Designing a minibinder against a Streptomyces AfsR/SARP family regulator

An arginine stands out from a helix of the target, an AfsR/SARP family transcriptional regulator from Streptomyces, with a threonine and a glutamate one turn away and hydrophobic side chains alongside. A helical minibinder of 79 residues meets this surface with its second and third helices. All structures and binding changes described here are computed predictions, not experimental observations.

Target sequence: MRLHALEAIGRHHRHHGRLCMALTYAMTAAEAEPLRESAHRDITAVHLAEGNATEALRHFASYRHRPRRELGLAPSTEYRRLLAPYLSHPSDTR

Starting binder, the first parent sequence: SLEKMMERLLREVRRKRKEVTTEEEAQKASDEVNKAYQKLKRRIREKGSLTKKERRLYRQVKQEIIELYVILINLADAS

Modelled complex:
């Protein structure tokens, strides 16, 4: 199964509230290509849909881990936008 | 008790937020806090339900952990 198909199926499950299935597909895509940001964004989106902001932020921090940073691969604007409520105003609770 | 566990973790996260100044320090703090947090989540699952005070403390713990992760991300961005 191609990575685009895994991602499409996973997003379909997430949109229909089947979050365990959605996470499984997103993790499978990320395992197959660990540098594939779209897979990591999907994992983060599932955590946010579950109300697990702590896990979403932990995954984002892990995605930025030293090996990826050493390759010059910074998180995209799209990925940061998923977490905008937390990253735009870290000390401002409004 | 679960309440005391939450109070200790809350104090620990607040202290680490004030102390960390480098990405490496923030990463270490985040890993230690996550280990304690996963243990707390397991204890909560085993208990099954929380008192009103425990729910309030748990929300505060989660918020402080979020802030610690944001500090880590910001320090990593600066490096």
């Amino acid at each position: 199964m191609r990575l685009h198909a895994l991602e499409a199926i996973g997003r379909h499950h997430r949109h229909h509230g089947r979050l365990c299935m959605a996470l499984t597909y997103a993790m499978t895509a990320a395992e197959a290509e660990p540098l594939r940001e779209s897979a990591h964004r999907d994992i983060t989106a599932v955590h946010l849909a579950e109300g697990n902001a702590t896990e979403a932020l932990r995954h984002f921090a892990s995605y930025r881990h030293r090996p990826r940073r050493e390759l010059g691969l910074a998180p995209s604007t799209e990925y940061r936008r998923l977490l905008a409520p937390y990253l735009s105003h870290p000390s401002d609770t409004r | 008790s679960l309440e005391k566990m939450m109070e200790r973790l809350l104090r620990e996260v607040r202290r680490k937020r004030k102390e960390v100044t480098t990405e490496e320090e923030a990463q270490k703090a985040s890993d230690e806090v996550n280990k304690a947090y996963q243990k707390l989540k397991r204890r909560i699952r085993e208990k099954g339900s929380l008192t009103k005070k425990e729910r309030r403390l748990y929300r505060q713990v989660k918020q402080e952990i979020i802030e610690l992760y944001v500090i880590l991300i910001n320090l990593a961005d600066a490096s």

Mutations always refer to the binder, and target residues are identified as such.

1. Y37L+A76W is expected to be a weaker binder than the parent sequence. L37 settles against target T54, which the tyrosine only grazed. W76, replacing an alanine at the fringe of target R64, lies against target A61 and H65 and forms a backbone hydrogen bond with R68. These added contacts do not explain the loss.

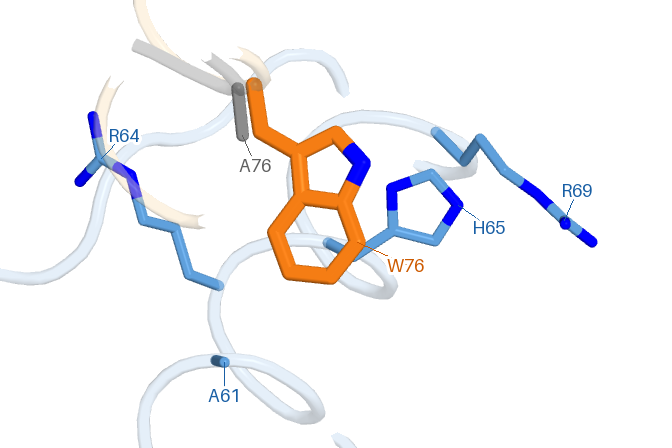
A76W beside target A61, R64, H65 and R69, with the old side chain in gray, the new one in orange and target residues in blue. Only one of the repeated predictions is pictured each time, with dashes for its possible hydrogen bonds; some don't hold up in repeat predictions, and the text doesn't count them.

2. With I66V+N74K, predicted binding is stronger, and this becomes the parent sequence. V66 keeps the isoleucine's contacts with target A53, T54, L57 and Y86, while K74 just reaches target L87 and P90, where asparagine had no lasting partner. The smaller branched residue may fit more easily, or the longer lysine may help.

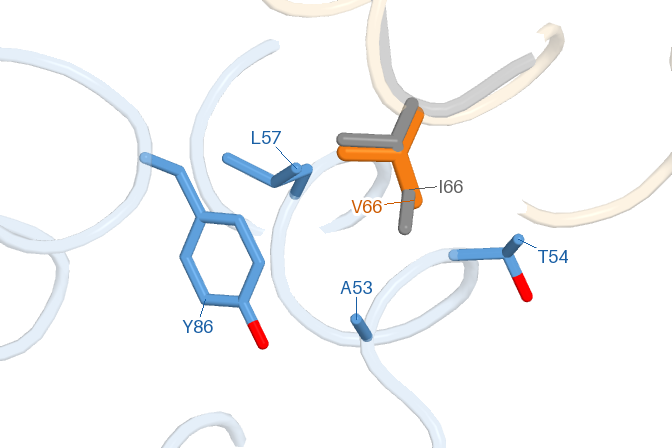
I66V among target A53, T54, L57 and Y86.

3. Predicted affinity falls sharply with K62G+I65T. Both positions originally rest against target T54. T65 still does, but G62 offers only a backbone hydrogen bond. Less nonpolar surface around the threonine and a helix loosened by glycine are both plausible causes.

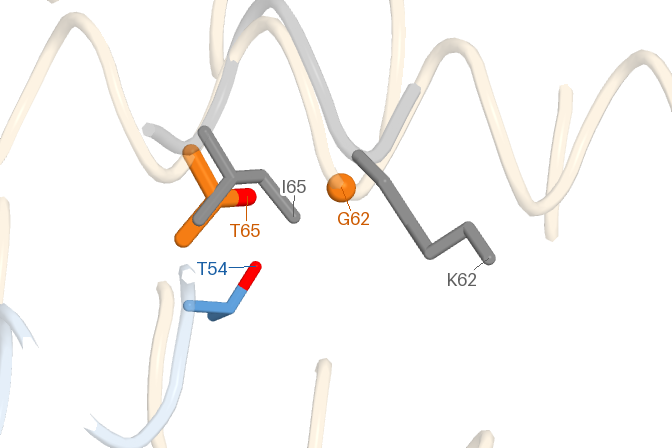
I65T and K62G next to target T54.

4. N34W+V66F+V70W+D77E is predicted to be very harmful. F66 trades target T54 for P90, and W70 presses on target L87 and P90 where valine made only light contact. W34 lies against target E55 and R58, giving up the asparagine's hydrogen bond, and E77 keeps the salt bridge to target R80. Binder Q38 loses its hydrogen bond to target E55. Large rings on neighbouring turns may crowd helix 3 against the target.

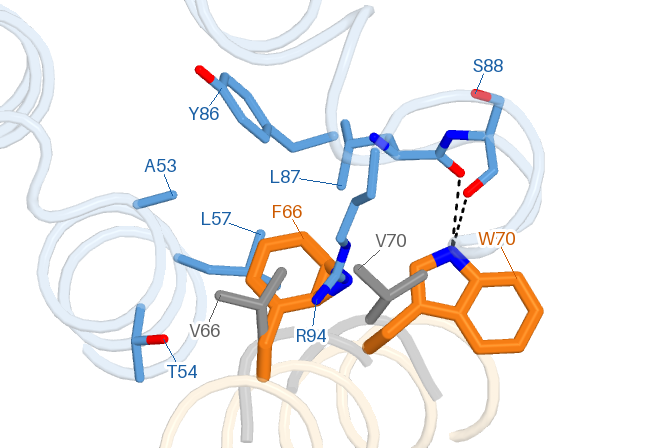
V66F and V70W near target A53, T54, L57, Y86 and L87.

5. Y69K+S79H is expected to be a much weaker binder, and no reliable complex is predicted. In the parent sequence, Y69 covers target L57 and R58, and S79 hydrogen-bonds to target R68. Lysine at 69 would put a positive charge beside a leucine and an arginine, a likely mismatch, although H79 may contribute.

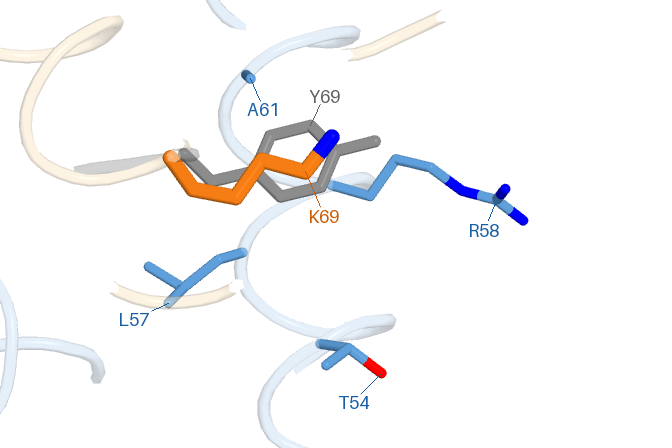
Y69K, laid onto the parent's pose, with target T54, L57, R58 and A61.

6. E12K+V66I+E67K+Y69F leaves predicted binding essentially unchanged, and the parent sequence stays. F69 retains target L57 and R58 and adds T54, suggesting that the tyrosine hydroxyl is dispensable. I66 has the same partners as valine. Position 12 remains away from the target, and K67 loses a faint contact with target S91.

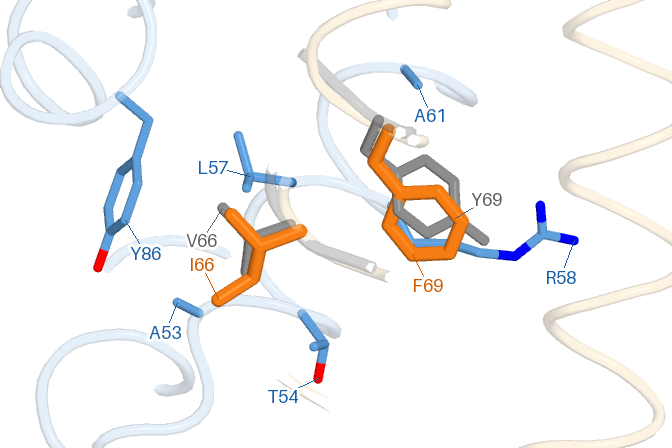
V66I and Y69F against target A53, T54, L57, R58, A61 and Y86.

7. Predicted affinity rises with Q27R+Y69L, which gives the next parent sequence. R27 reaches target H65, whereas glutamine had no stable contact. L69 holds the tyrosine's partners, target L57 and R58, and adds T54. An aromatic ring thus seems unnecessary here, though the gain could come from either mutation.

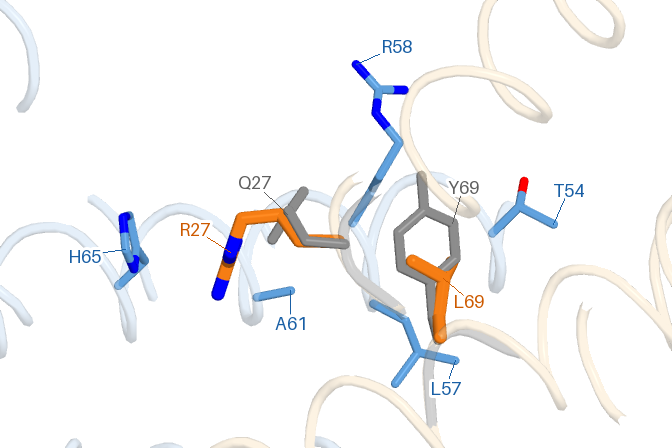
Y69L and Q27R with target T54, L57, R58, A61 and H65.

8. For R27A+Q38H+I65T+L72Y, predicted binding is far weaker. A27 loses target H65, and H38 lacks the glutamine's hydrogen bond to target E55. Y72 makes fuller contact with target A61 than leucine did, and T65 remains on target T54. I65T has now appeared in two large losses, hinting at a preference for the hydrophobic isoleucine, but never on its own.

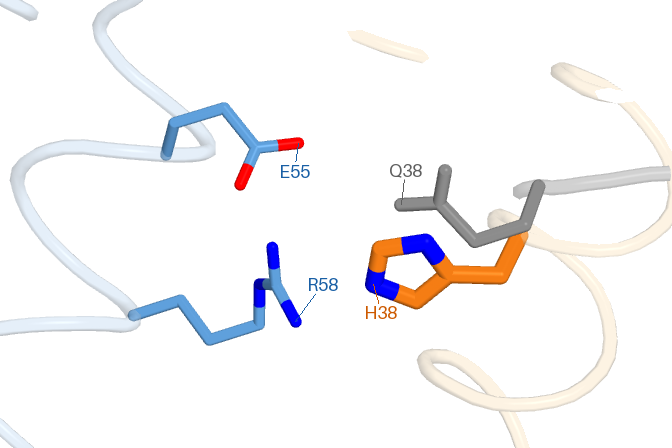
Q38H beside target E55 and R58.

9. R27T+N34Y+V70K+I73P is predicted to be severely harmful, leaving no dependable binding pose. The replaced residues contacted target H65 (from R27), R58 (from N34), Y86 (from V70), and F60, A61 and L87 (from I73). Proline probably distorts helix 3 just where it meets the hydrophobic patch, and lysine would bring charge to the same surface.

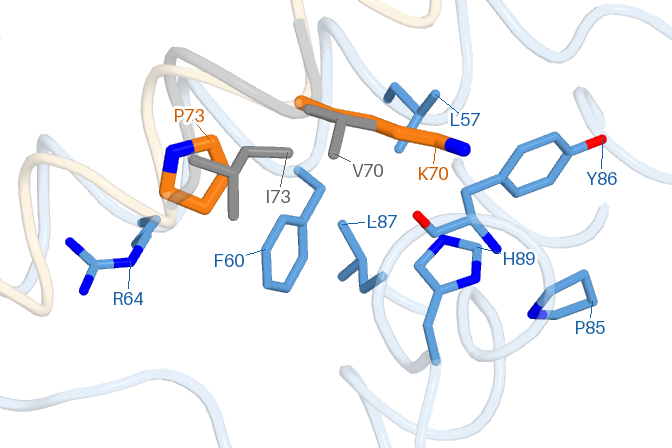
I73P and V70K, laid onto the parent's pose, near target L57, F60, R64, Y86 and L87.

10. Q38D+A76W is expected to be a weaker binder. D38 exchanges the hydrogen bond to target E55 for a salt bridge with target R58, which now sits close to the like charge of binder K41 and loses its packing with binder N34. W76 adds target A61 and keeps R64, but loses the alanine's backbone hydrogen bond to R68. The rearrangement may cost more than the new contacts return.

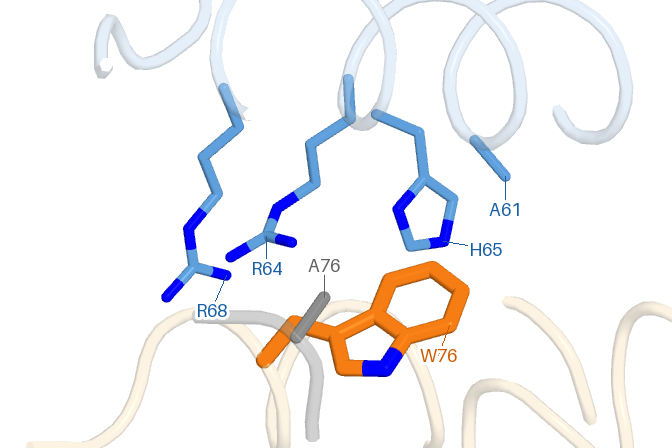
A76W with target A61, R64, H65 and R68.

11. With K62E+A76K, predicted affinity falls. E62 sits more firmly on target T54 than lysine did. K76 contacts target A61 and R64, but loses the backbone bond to R68 and brings its charge close to R69. Binder E23 gains a salt bridge to that arginine, while binder R27 leaves target H65. Repulsion may contribute, although the losses with neutral tryptophan suggest that size at 76 could also matter.

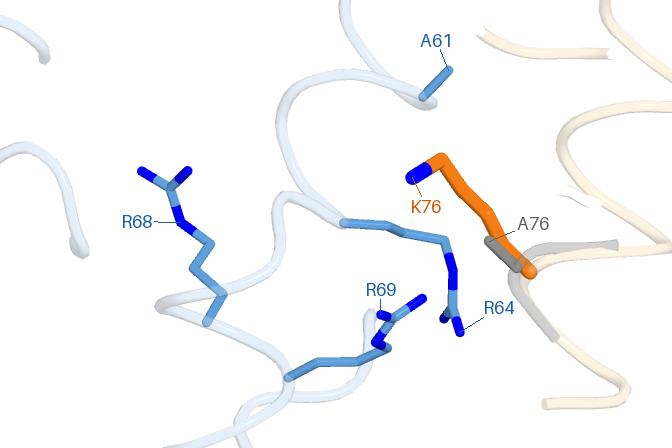
A76K among target A61, R64, R68 and R69.

12. N34W+Y58F is predicted to be harmless but no improvement, so it is not retained. W34 spreads over target T54, E55 and R58 in place of the asparagine's hydrogen bond and packing with R58. Binder D31 gains a salt bridge to target R58 and binder Y37 a hydrogen bond to target T54, while binder Q38 and L69 lose target E55 and T54, respectively. Binder position 58 stays outside the interface. The gains and losses appear to cancel.

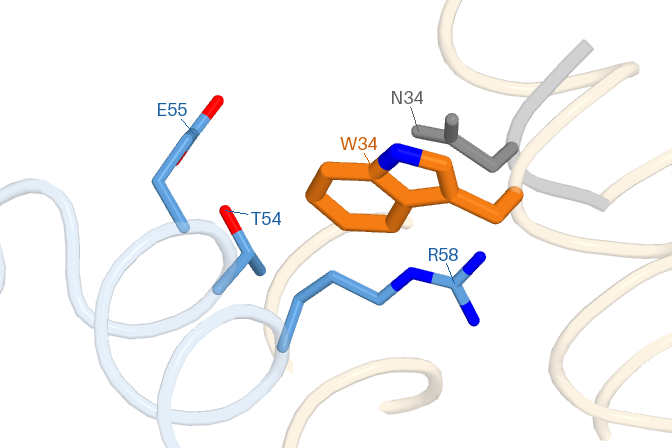
N34W over target T54, E55 and R58.

13. Predicted binding is much weaker for V70P+A76R, whose placement on the target is uncertain. V70 had rested on target Y86, and A76 had formed backbone hydrogen bonds with target R64 and R68. Proline is likely to disrupt helix 3, and R76 would add bulk and positive charge among the target's arginines.

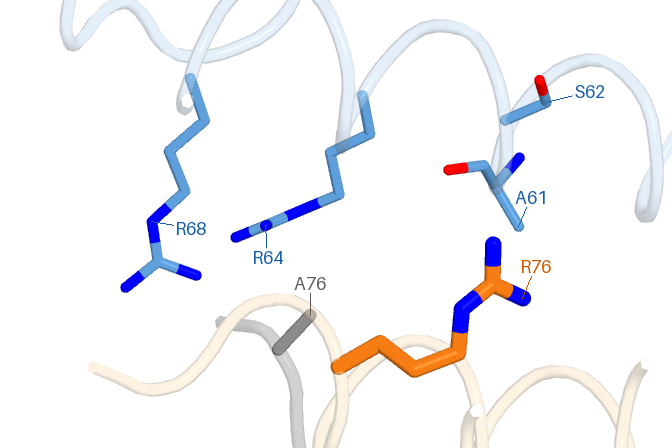
A76R, laid onto the parent's pose, with target A61, S62, R64 and R68.

14. E23K+L69M+V70L+S79D is expected to be a far weaker binder, again without a credible pose. In the parent sequence, L69 contacts target T54, L57 and R58, and V70 contacts target Y86. E23 brushes target H65, and S79 makes a backbone hydrogen bond with target R68. The mutations at 69 and 70 preserve hydrophobicity, so shape may matter, or the charge changes may be responsible. The contacts cannot settle this.

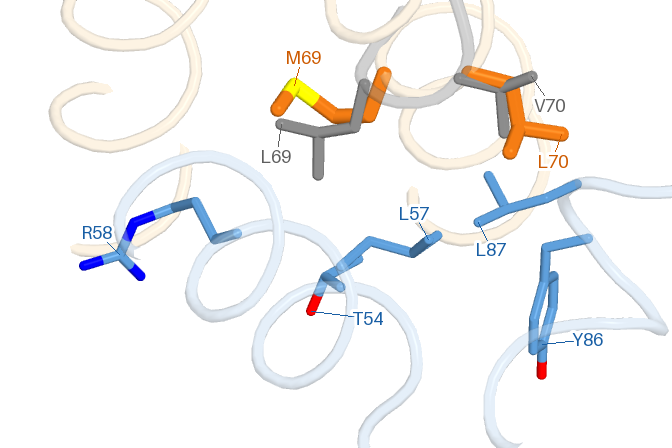
L69M and V70L, laid onto the parent's pose, with target T54, L57, R58, Y86 and L87.

15. K4G+N34W+L57I+D77E is predicted to be helpful and becomes the parent sequence. W34 again covers target T54, E55 and R58, with the D31 salt bridge and Y37 hydrogen bond forming and the Q38 bond lost. E77 keeps the salt bridge to target R80 and lies along target R64 instead of pairing with its charge. Binder V70 gains target L87, while binder positions 4 and 57 make no steady contact. Since N34W brought no net gain in design 12, the benefit probably involves the other mutations.

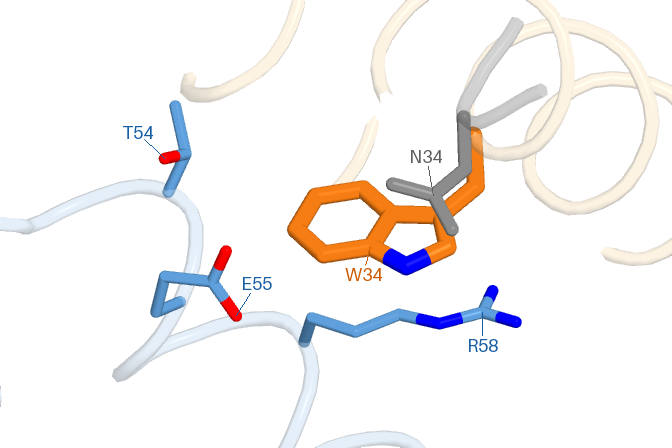
N34W against target T54, E55 and R58.

16. Predicted affinity falls steeply with S30Y+Q38R. Y30 stacks against and hydrogen-bonds to target R58, which serine hardly reached, and R38 loses the glutamine's slight contact with target E55. The salt bridge from binder D31 and the hydrogen bond from binder Y37 both disappear. Y30 may compete with D31 for the arginine, and R38 adds positive charge nearby.

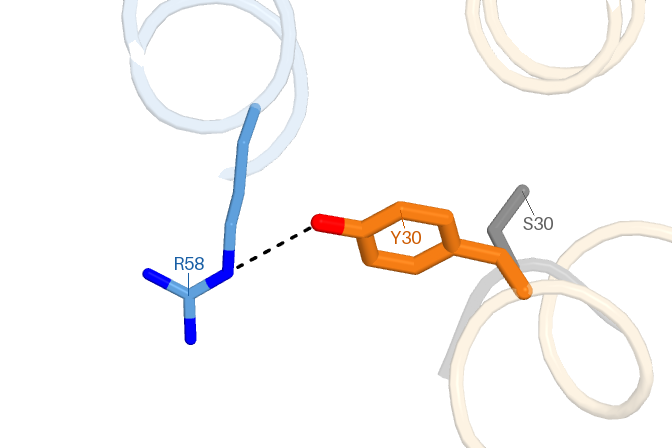
S30Y beside target R58.

Design 15 is the best overall. It carries K4G+Q27R+N34W+L57I+I66V+Y69L+N74K+D77E, its interface is modelled with confidence, and its predicted binding is much stronger than that of the starting binder.

Final sequence: SLEGMMERLLREVRRKRKEVTTEEEARKASDEVWKAYQKLKRRIREKGSLTKKERRIYRQVKQEIVELLVILIKLAEAS

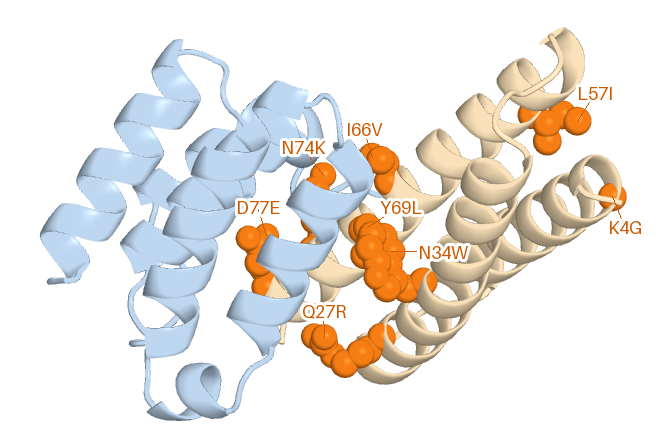
The final complex, with the target in pale blue, the binder in pale orange and side chains that differ from the start as orange spheres.

The predictions favor an unbroken helix 3 with moderately sized hydrophobic residues. Binder I65, V66, L69, V70 and I73 cover the target surface running from A53, T54 and L57 to F60, Y86 and L87. At its edge, binder K74 reaches target L87 and H89, a small A76 fits beside target R64, and an acidic residue at 77 pairs with target R80. On helix 2, the favored arrangement has W34 across target T54, E55 and R58, flanked by D31 pairing with target R58, Y37 hydrogen-bonding to target T54 and K41 pairing with target E55, while R27 extends to target H65.

Because mutations always came in groups, the warnings are inferences. The predictions disfavor proline or glycine along the binding face of helix 3, threonine at 65, lysine at 69 or 70, large rings at 66 and 70, bulky or positive residues at 76, and changes that displace the partners of target R58 and T54 in the final design.